The target is a 4'-phosphopantetheinyl transferase superfamily protein from Kocuria.

Target sequence: MGAVGVVALCAEGQVGIDIEAAGSAAFVGFDDVALHPAEHCTTDEERTRLWVRKEAILKAHGTGLVTDPRELRLDDDGTVLEGPPATVIDLDMGPGWTCAVAVTPPGPIKTVLV

Starting antibody Fv (heavy chain H:, light chain L:, each numbered sequentially): VH: QVQLVQSGAEVKKPGASVKVSCKASGYTLTSLNIHWVRQAPGQGLEYMGWINFTSGNTNYAQKFQGRVTMTRDTSISTVYMEVRRLRSDDTAVYYCATLQNFSSVWGQGTLVTVSS VL: DIVMTQSPSSLSASVGDRVTITCRASQNISIHLHWYQHEPGKAPKLLIYAASNLQGGVTSRFSGSGSGTDFTLTISTLQPEDFATYYCLQYYESPRTFGGGTKVDIK

Predicted complex (target, then binder):
């Protein structure tokens, strides 16, 4: 991210963060390994957004609760509809990047520019 | 602390179009969907759809598909919602909002009156 | 679309009353329902998220319960500022849908 870095802190609970180049989750078979049956993606940008959100959530839970991203179902805003609970938000890190931060247990996330 | 500020009230004739703006202000690094909701006089809240601020992707409730267009201008942190071919039953207060997770950030509302 | 049926559509109550408002979903939506308070001329205000969780800054007089298809908002001791219209919103399936609203009027 050029001269911009991201740090995620949580006083109680756990945090995960993920960042990828925009559209980088595009490979044959992505939907079969990453999507919950009720989730649909039509573009590589949508796939990457969903992947980055799920990775942030999985990192926040660590190795304990979910190892299969298909068990998570997210709505269009990133709300966890099925799977272990967490809160995830997208971070706007500029063109070309897709970034999300998640916390467990679910709760408000505030962003601060330093 | 994001705030959403909408454009002012409009009076339109049937058949015209209206374009309501919603400007995000305050400090944020968050890429959010901006949702649109309306309320006609004497009626309940009606969900219209959303636009993603960063990507420009949209999703419309079926009732509004084909008459409503949402766009954005990232350089001024603003989304737009346009209703074409206005009818008298499009008279309503139109709200933009974030509805994600624990968010409760709403614009102040924009009254659109459609009368002949 | 998931239909959300609110009851009652309106009610009259006095300050100090206990008020109960219900929402029924046309299909199982798990806990994916919010409750909003709305006064004409103001923006809607989130009270209860995910069926039962009190939003920060909202008085504990409000509580929510239910899962699946039947949900309840309760105001334990009605105050003058609570006279408004209340809406449920499901977010389990797209498009999101509101209930028809419950107007709470002063008696």
């Amino acid at each position: 991210m050029g001269a911009v870095g991201v740090v995620a802190l949580c006083a109680e609970g756990q945090v995960g963060i993920d960042i990828e180049a925009a559209g980088s989750a595009a490979f044959v078979g992505f939907d079969d390994v990453a999507l919950h049956p009720a989730e649909h993606c039509t573009t590589d940008e949508e796939r990457t957004r969903l992947w980055v959100r799920k990775e942030a959530i999985l990192k926040a839970h660590g190795t304990g609760l979910v190892t299969d991203p298909r068990e998570l179902r997210l709505d269009d805003d990133g709300t966890v509809l099925e799977g272990p609970p967490a809160t995830v938000i997208d971070l706007d890190m500029g063109p070309g990047w897709t970034c999300a931060v998640a916390v467990t247990p679910p709760g408000p996330i505030k962003t601060v520019l330093v | 602390q994001v705030q959403l500020v909408q454009s002012g009230a409009e009076v339109k004739k049937p058949g015209a179009s209206v374009k309501v703006s919603c400007k995000a202000s305050g400090y944020t690094l968050t890429s959010l969907n901006i949702h649109w909701v309306r309320q006609a006089p004497g009626q309940g809240l009606e969900y219209m759809g959303w636009i993603n601020f960063t990507s420009g992707n949209t999703n419309y409730a079926q009732k509004f598909q084909g008459r409503v267009t949402m766009t954005r201008d990232t350089s001024i942190s603003t989304v737009y919602m346009e209703v074409r071919r206005l009818r008298s039953d499009d008279t309503a207060v139109y709200y933009c909002a974030t509805l994600q997770n624990f968010s409760s950030v709403w614009g102040q509302g924009t009254l659109v009156t459609v009368s002949s | 679309d998931i239909v959300m049926t609110q009851s009652p559509s309106s009610l009259s109550a006095s300050v100090g009353d206990r008020v109960t408002i219900t929402c029924r979903a046309s299909q199982n939506i798990s806990i994916h329902l919010h409750w909003y308070q709305h006064e004409p001329g103001k923006a809607p205000k989130l009270l209860i998220y995910a069926a039962s969780n009190l939003q920060g800054g909202v008085t504990s007089r409000f509580s929510g319960s239910g899962s699946g298809t039947d949900f309840t908002l309760t105001i334990s001791t009605l105050q003058p500022e609570d006279f408004a219209t209340y809406y449920c919103l499901q977010y389990y399936e797209s498009p999101r849908t509101f209930g028809g609203g419950t107007k709470v009027d002063i008696k």

All structures and binding outcomes here are computational predictions, and none has been measured.

Trial 1 changes L:tyrosine 92 to isoleucine and L:arginine 96 to tyrosine, both in CDR-L3. The tyrosine hydrogen-bonds to target Arg73 and Glu82, and the arginine forms salt bridges with target Asp75 and Asp77. Carrying these mutations, the modelled complex appears far less stable than the starting one. No reliable pose emerges, plausibly because two aspartates lose their positive partner.

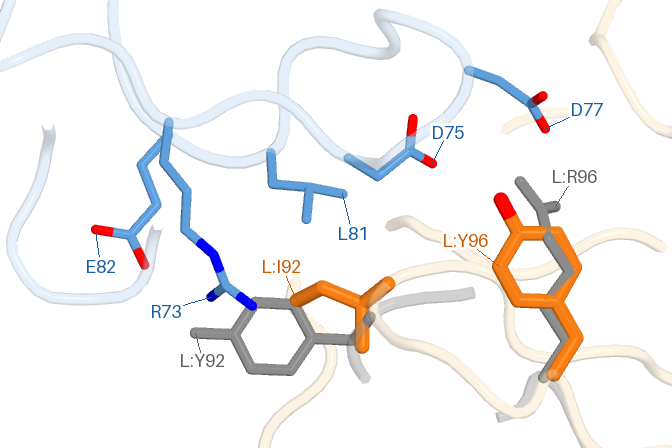
L:Tyr92 to Ile and L:Arg96 to Tyr, overlaid on the earlier pose near target Arg73, Asp75, Asp77 and Glu82, with old side chains gray, new ones orange and target residues blue. Throughout, dashed lines are the polar contacts of just the one model drawn; the text counts only contacts that most of the models share.

Trial 2 changes H:asparagine 33 to arginine in CDR-H1 and H:asparagine 57 to leucine in CDR-H2. H:Asn33 hydrogen-bonds to target Asp77 and the Asp76 backbone, while H:Asn57 only grazes target Glu46. The predicted verdict is a large loss, with no dependable pose. Arginine suits the local charge but may not reproduce the short amide's hydrogen bonds.

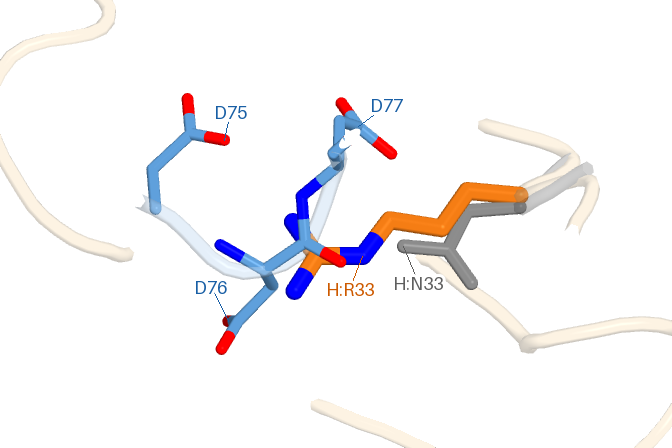
H:Asn33 to Arg, overlaid on the earlier pose beside target Asp75, Asp76 and Asp77.

Trial 3 changes H:asparagine 33 to serine and L:glutamate 93 to glutamine. The first grips the target's aspartate loop, and the second, in CDR-L3, forms a salt bridge with target Arg73. In the model, the binder becomes far less sticky toward the target. Its placement is uncertain, but serine may fall short of the loop, and glutamine has no charge for the bridge.

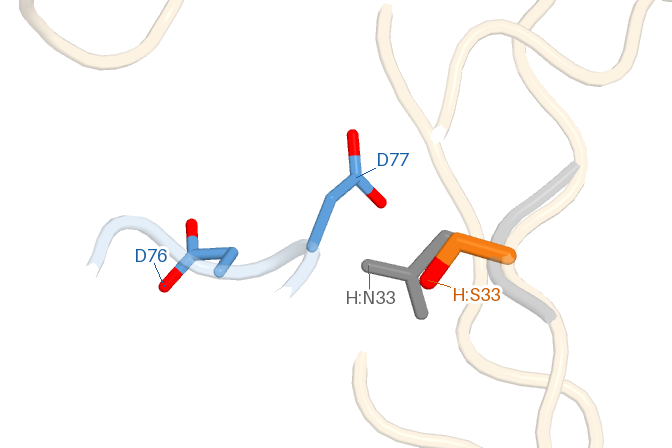
H:Asn33 to Ser, overlaid on the earlier pose beside target Asp76 and Asp77.

Trial 4 changes H:asparagine 33 to lysine and H:glutamine 100 to arginine. Both old residues lie against target Asp77, with the CDR-H3 glutamine hydrogen-bonding to its backbone. With these mutations, predicted affinity falls steeply, and no convincing pose is found. Positive charge alone apparently cannot replace the H:Asn33 hydrogen bonds, though either mutation could contribute.

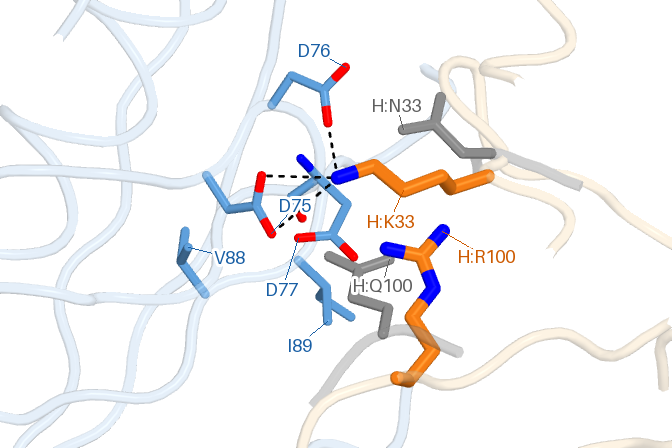
H:Asn33 to Lys and H:Gln100 to Arg near target Asp76, Asp77 and Val88.

Trial 5 changes L:glutamate 93 to lysine and L:arginine 96 to histidine. These supply the salt bridges to target Arg73 and to Asp75 and Asp77, respectively. The pair may render the binder far less potent at binding, according to the prediction. The pose is unresolved, but lysine would face a like charge, and histidine is shorter than arginine and mostly neutral.

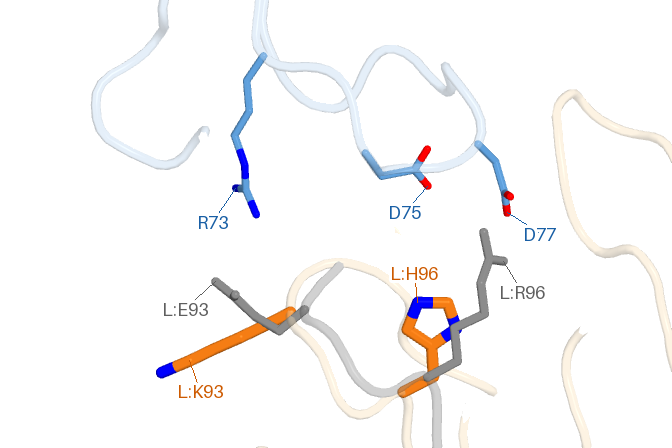
L:Glu93 to Lys and L:Arg96 to His near target Arg73, Asp75 and Asp77.

Trial 6 changes L:tyrosine 91 to phenylalanine and L:tyrosine 92 to tryptophan. The first rests on target Thr79 and Leu81, and the second contacts Arg73 and Glu82. Computed affinity turns out much lower. With no trustworthy pose, I can only suggest that the missing hydroxyl at L:91 or the larger ring at L:92 disturbs the fit.

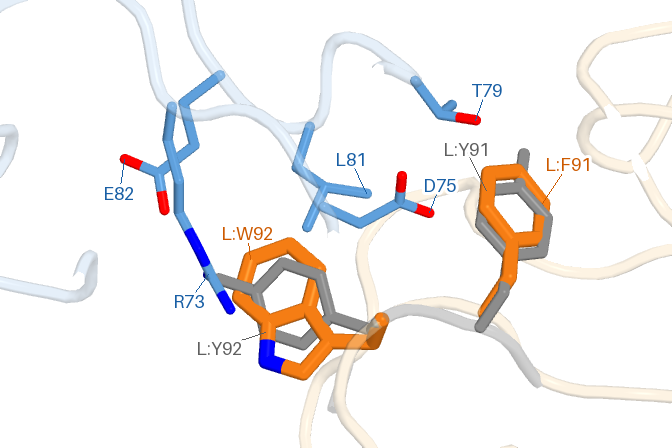
L:Tyr91 to Phe and L:Tyr92 to Trp, overlaid on the earlier pose near target Arg73, Thr79, Leu81 and Glu82.

Trial 7 changes H:phenylalanine 53 to proline and H:glutamine 100 to arginine. The phenylalanine, in CDR-H2, has no lasting target contact, while the glutamine bonds to the target Asp77 backbone. The modelled complex appears more stable, and both mutations carry forward. H:Arg100 keeps that bond and adds one to the target Val88 backbone, probably thanks to its longer reach. H:Pro53 makes no steady contact but could help by stiffening its loop. Elsewhere, H:Leu29 picks up target Thr111 and H:Phe102 leaves Thr87. The result also points to H:Lys33 as the trouble in trial 4.

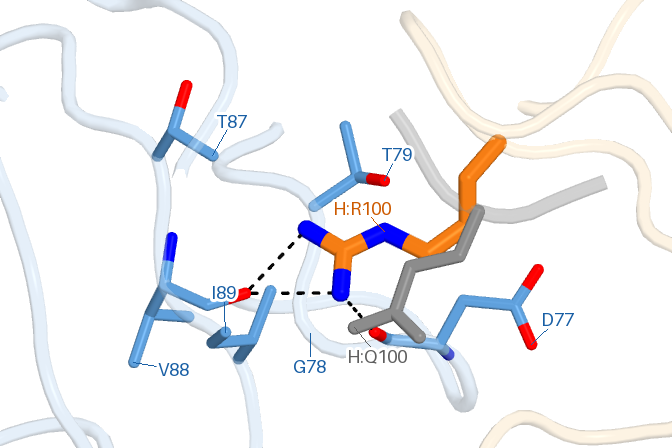
H:Gln100 to Arg near target Asp77, Thr79 and Val88.

Trial 8 changes H:tryptophan 50 to glutamate and L:tyrosine 91 to isoleucine. The CDR-H2 tryptophan packs against and hydrogen-bonds to target Asp76, and the tyrosine rests on Leu81. The predicted verdict is a large loss against the best design so far. No firm pose results, but swapping a hydrogen-bond donor for an acid beside an aspartate likely causes repulsion.

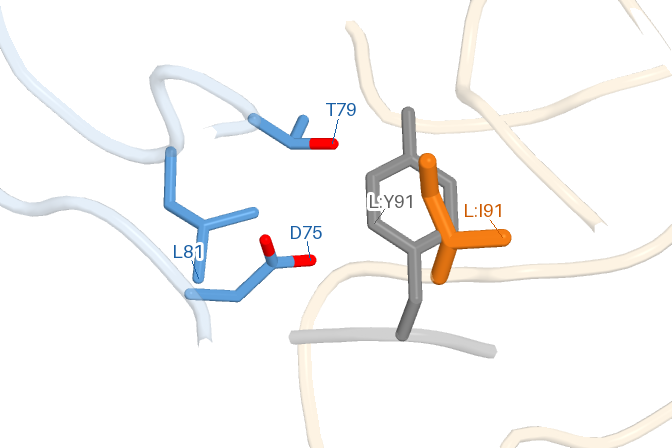
L:Tyr91 to Ile near target Asp75, Thr79 and Leu81.

Trial 9 changes H:leucine 29 to phenylalanine and H:phenylalanine 102 to histidine. The CDR-H1 leucine pairs its backbone with target Asp92 and touches Thr111 and Leu113, while the CDR-H3 phenylalanine covers target Pro106, Gly107 and Pro108. The modelled binder is far less sticky and has no settled position. A smaller, more polar ring may suit that proline-rich patch poorly.

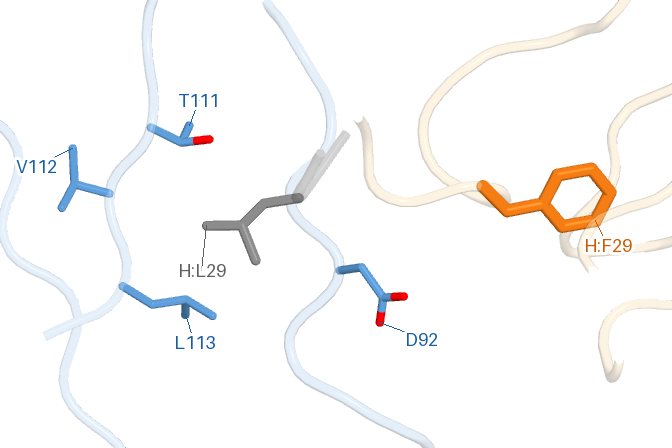
H:Leu29 to Phe, overlaid on the earlier pose near target Asp92, Thr111 and Leu113.

Trial 10 changes H:leucine 29 to phenylalanine and H:arginine 100 to lysine. The leucine contacts target Asp92, Thr111 and Leu113, and the arginine links the target Asp77 and Val88 backbones. Predicted affinity falls sharply, without a reliable pose. Lysine may not span both sites as arginine's branched tip can, but H:Phe29, shared with trial 9, is also a suspect.

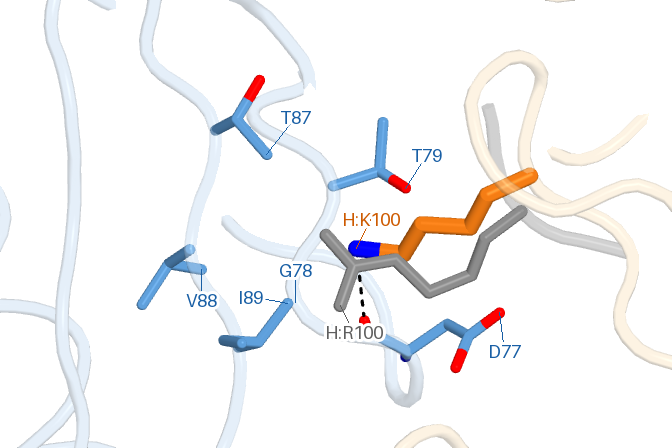
H:Arg100 to Lys near target Asp77, Thr79 and Val88.

Trial 11 changes L:histidine 32 to methionine and L:tyrosine 92 to leucine. The CDR-L1 histidine leans on target Leu81 and hydrogen-bonds to its backbone, while the tyrosine contacts Arg73 and Glu82. The binder is expected to be far less potent at binding. The pose is uncertain, but methionine cannot donate the histidine's hydrogen bond.

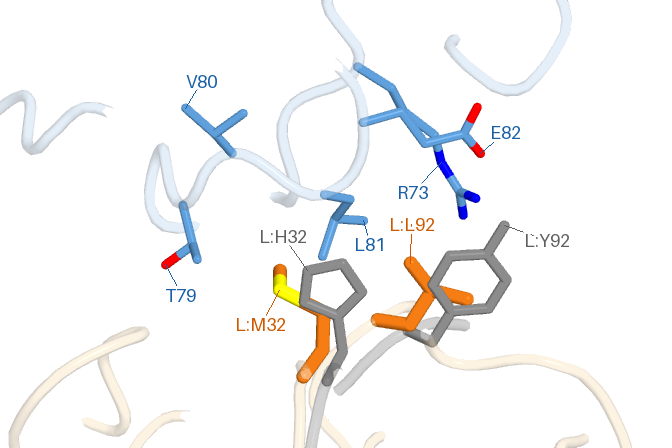
L:His32 to Met and L:Tyr92 to Leu, overlaid on the earlier pose near target Arg73, Leu81 and Glu82.

Trial 12 changes H:threonine 30 to isoleucine and L:tyrosine 92 to leucine. The CDR-H1 threonine touches target Ile89, and the tyrosine hydrogen-bonds to Arg73 and Glu82. Computed affinity turns out higher, and both mutations are kept. H:Ile30 reaches target Thr111 as well as Ile89, suggesting better hydrophobic packing, although H:Leu29 loses Thr111. H:Ser31 now packs against target Asp90, and H:Arg100 bonds to Thr79. L:Leu92 keeps the packing and its backbone bond to Arg73, so the tyrosine's side-chain hydrogen bonds look dispensable. That shifts suspicion in trial 11 to L:Met32.

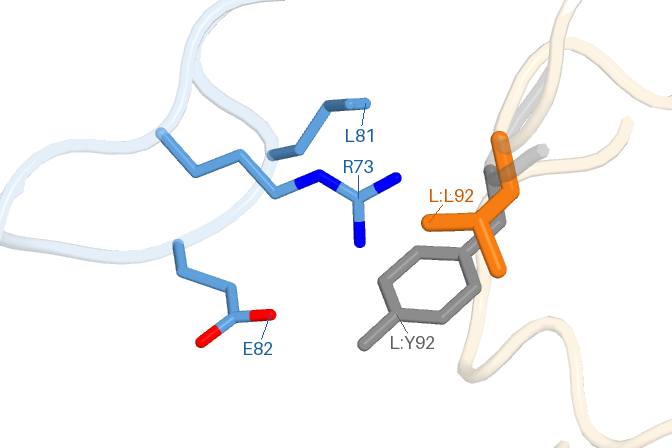
L:Tyr92 to Leu near target Arg73, Leu81 and Glu82.

Trial 13 changes H:threonine 28 to isoleucine and H:leucine 29 to tyrosine. Both touch target Leu113 and make backbone hydrogen bonds, to Thr111 and Asp92 respectively, and the threonine also packs against Thr111. The modelled complex appears about as stable as the best design so far, so neither mutation is kept. The backbone bonds survive. H:Tyr29 adds target Met93 and H:Thr54 meets Asp92, perhaps offsetting the packing lost at H:28. Since tyrosine fits, bulk alone cannot explain the H:Phe29 results.

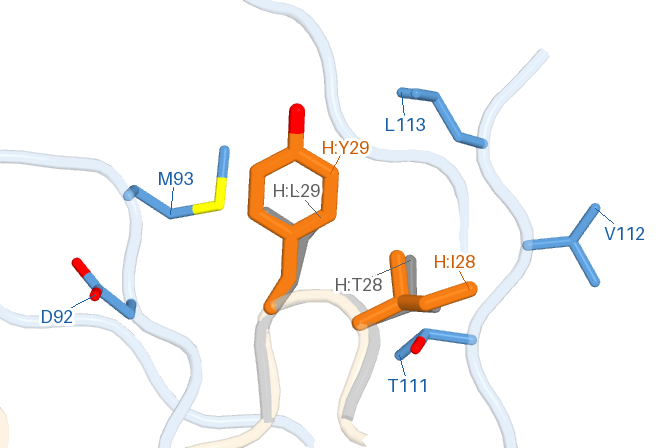
H:Thr28 to Ile and H:Leu29 to Tyr near target Asp92, Met93, Thr111 and Leu113.

Trial 14 changes H:asparagine 52 to histidine and L:histidine 32 to methionine. The CDR-H2 asparagine only brushes target Arg49, Arg53 and Asp90, while the histidine holds the Leu81 backbone. The predicted verdict is a large loss, with no dependable pose. Losing that backbone bond is again the likelier cause, though H:His52 is never tested alone.

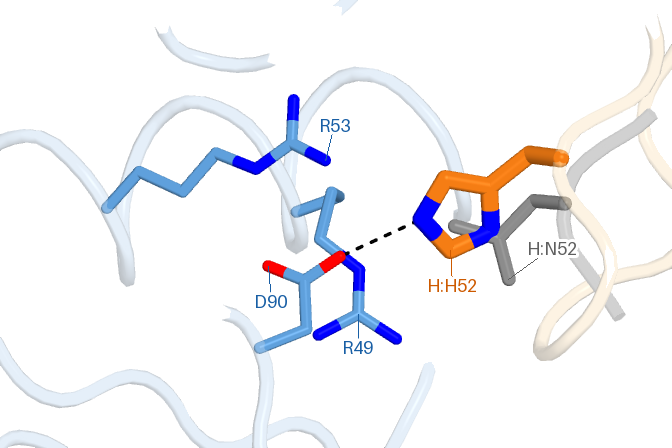
H:Asn52 to His near target Arg49, Arg53 and Asp90.

Trial 15 changes H:asparagine 52 to arginine and H:asparagine 101 to glutamate. The first skims target Arg49, Arg53 and Asp90, and the second, in CDR-H3, has no steady contact at this point. In the model, the binder becomes stickier, and both mutations carry forward. H:Arg52 hydrogen-bonds to the target Asp76 backbone, which may outweigh sitting near the like charges of Arg49 and Arg53. H:Glu101 just grazes target Thr79, so contacts say little about its share. H:Thr28 also gains target Val112, and H:Thr54 gains Asp92.

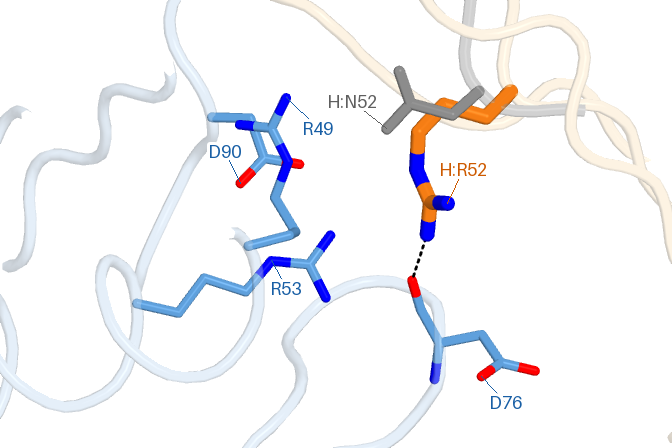
H:Asn52 to Arg near target Arg49, Arg53, Asp76 and Asp90.

Trial 16 changes H:isoleucine 30 to arginine and H:serine 55 to histidine. The isoleucine sits against target Ile89 and Thr111, and the CDR-H2 serine has no regular contact. Predicted affinity falls far below the best design so far. H:Arg30 forms a salt bridge with target Asp92, H:His55 touches Glu45, and H:Phe102 regains Thr87. However, the isoleucine's packing disappears, and H:Thr28 loses its bond to target Thr111 and its contacts with Val112 and Leu113. The new bridge apparently cannot pay for that.

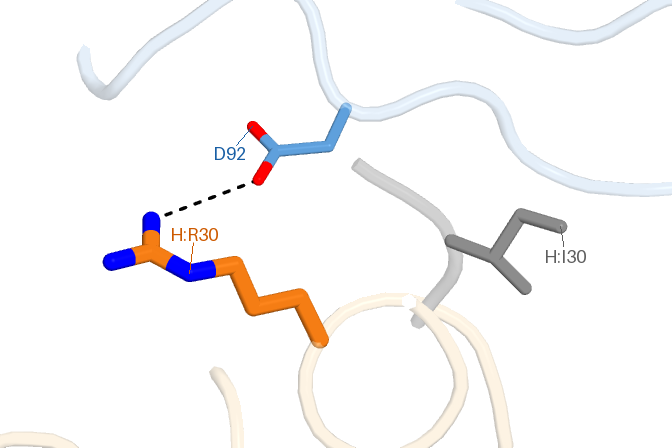
H:Ile30 to Arg beside target Asp92, with the old binder overlaid on the new pose.

Trial 17 changes H:leucine 29 to alanine and L:tyrosine 91 to aspartate. The leucine bonds through its backbone to target Asp92 and touches Leu113, and the tyrosine rests on Leu81. The binder is expected to be far less potent at binding, so neither mutation is kept. H:Ala29 retains only the backbone bond, L:Asp91 trades its packing for a like charge near target Asp75, and H:Thr28 lets go of Thr111 and Val112. Lost packing and repulsion probably both count, despite H:Phe102 regaining target Thr87.

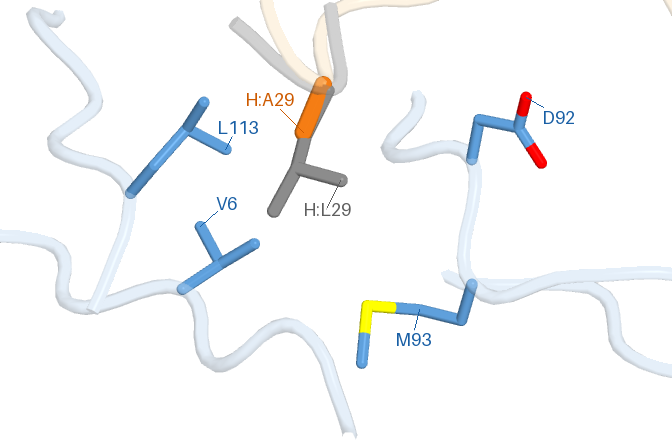
H:Leu29 to Ala near target Asp92, Met93 and Leu113.

The overall best comes from trial 15, with H:Ile30, H:Arg52, H:Pro53, H:Arg100, H:Glu101 and L:Leu92. It is predicted to bind far better than the start, with a confidently modelled interface.

Final sequence: VH: QVQLVQSGAEVKKPGASVKVSCKASGYTLISLNIHWVRQAPGQGLEYMGWIRPTSGNTNYAQKFQGRVTMTRDTSISTVYMEVRRLRSDDTAVYYCATLREFSSVWGQGTLVTVSS VL: DIVMTQSPSSLSASVGDRVTITCRASQNISIHLHWYQHEPGKAPKLLIYAASNLQGGVTSRFSGSGSGTDFTLTISTLQPEDFATYYCLQYLESPRTFGGGTKVDIK

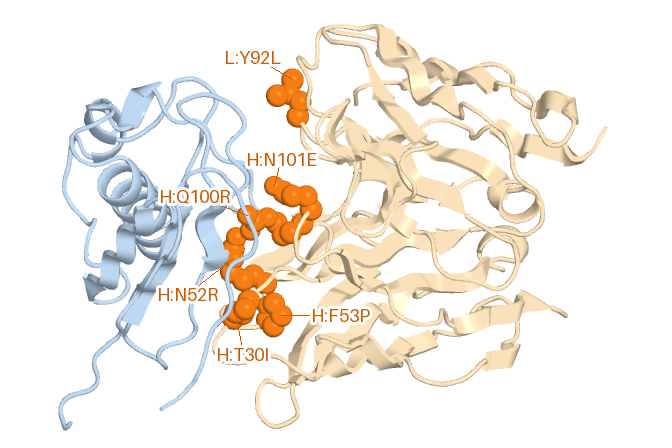
The final complex, with the target pale blue, the binder pale orange and side chains that differ from the start as orange spheres.

Mutations come in pairs throughout, so individual preferences are inferences. Around the target's Asp75 to Asp77 loop, the predictions favor well-placed hydrogen-bond donors: H:Asn33, H:His35 and H:Trp50, with arginines at H:52, H:100 and L:96. Nearby, they favor an acid at L:93 for target Arg73, and L:His32 and L:Tyr91 against target Leu81, while leucine suffices at L:92.

Elsewhere, they favor backbone bonds from H:Thr28, H:Leu29 and H:Ser31 to target Thr111, Asp92 and Asp90. These are supported by hydrophobic packing from H:Leu29 and H:Ile30, and by H:Phe102 over the target's Pro106 to Pro108 stretch.

The predictions argue against replacing H:Asn33 or L:His32, breaking the light-chain salt bridges, putting acids at H:50 or L:91, and giving up CDR-H1 packing for a smaller or charged side chain.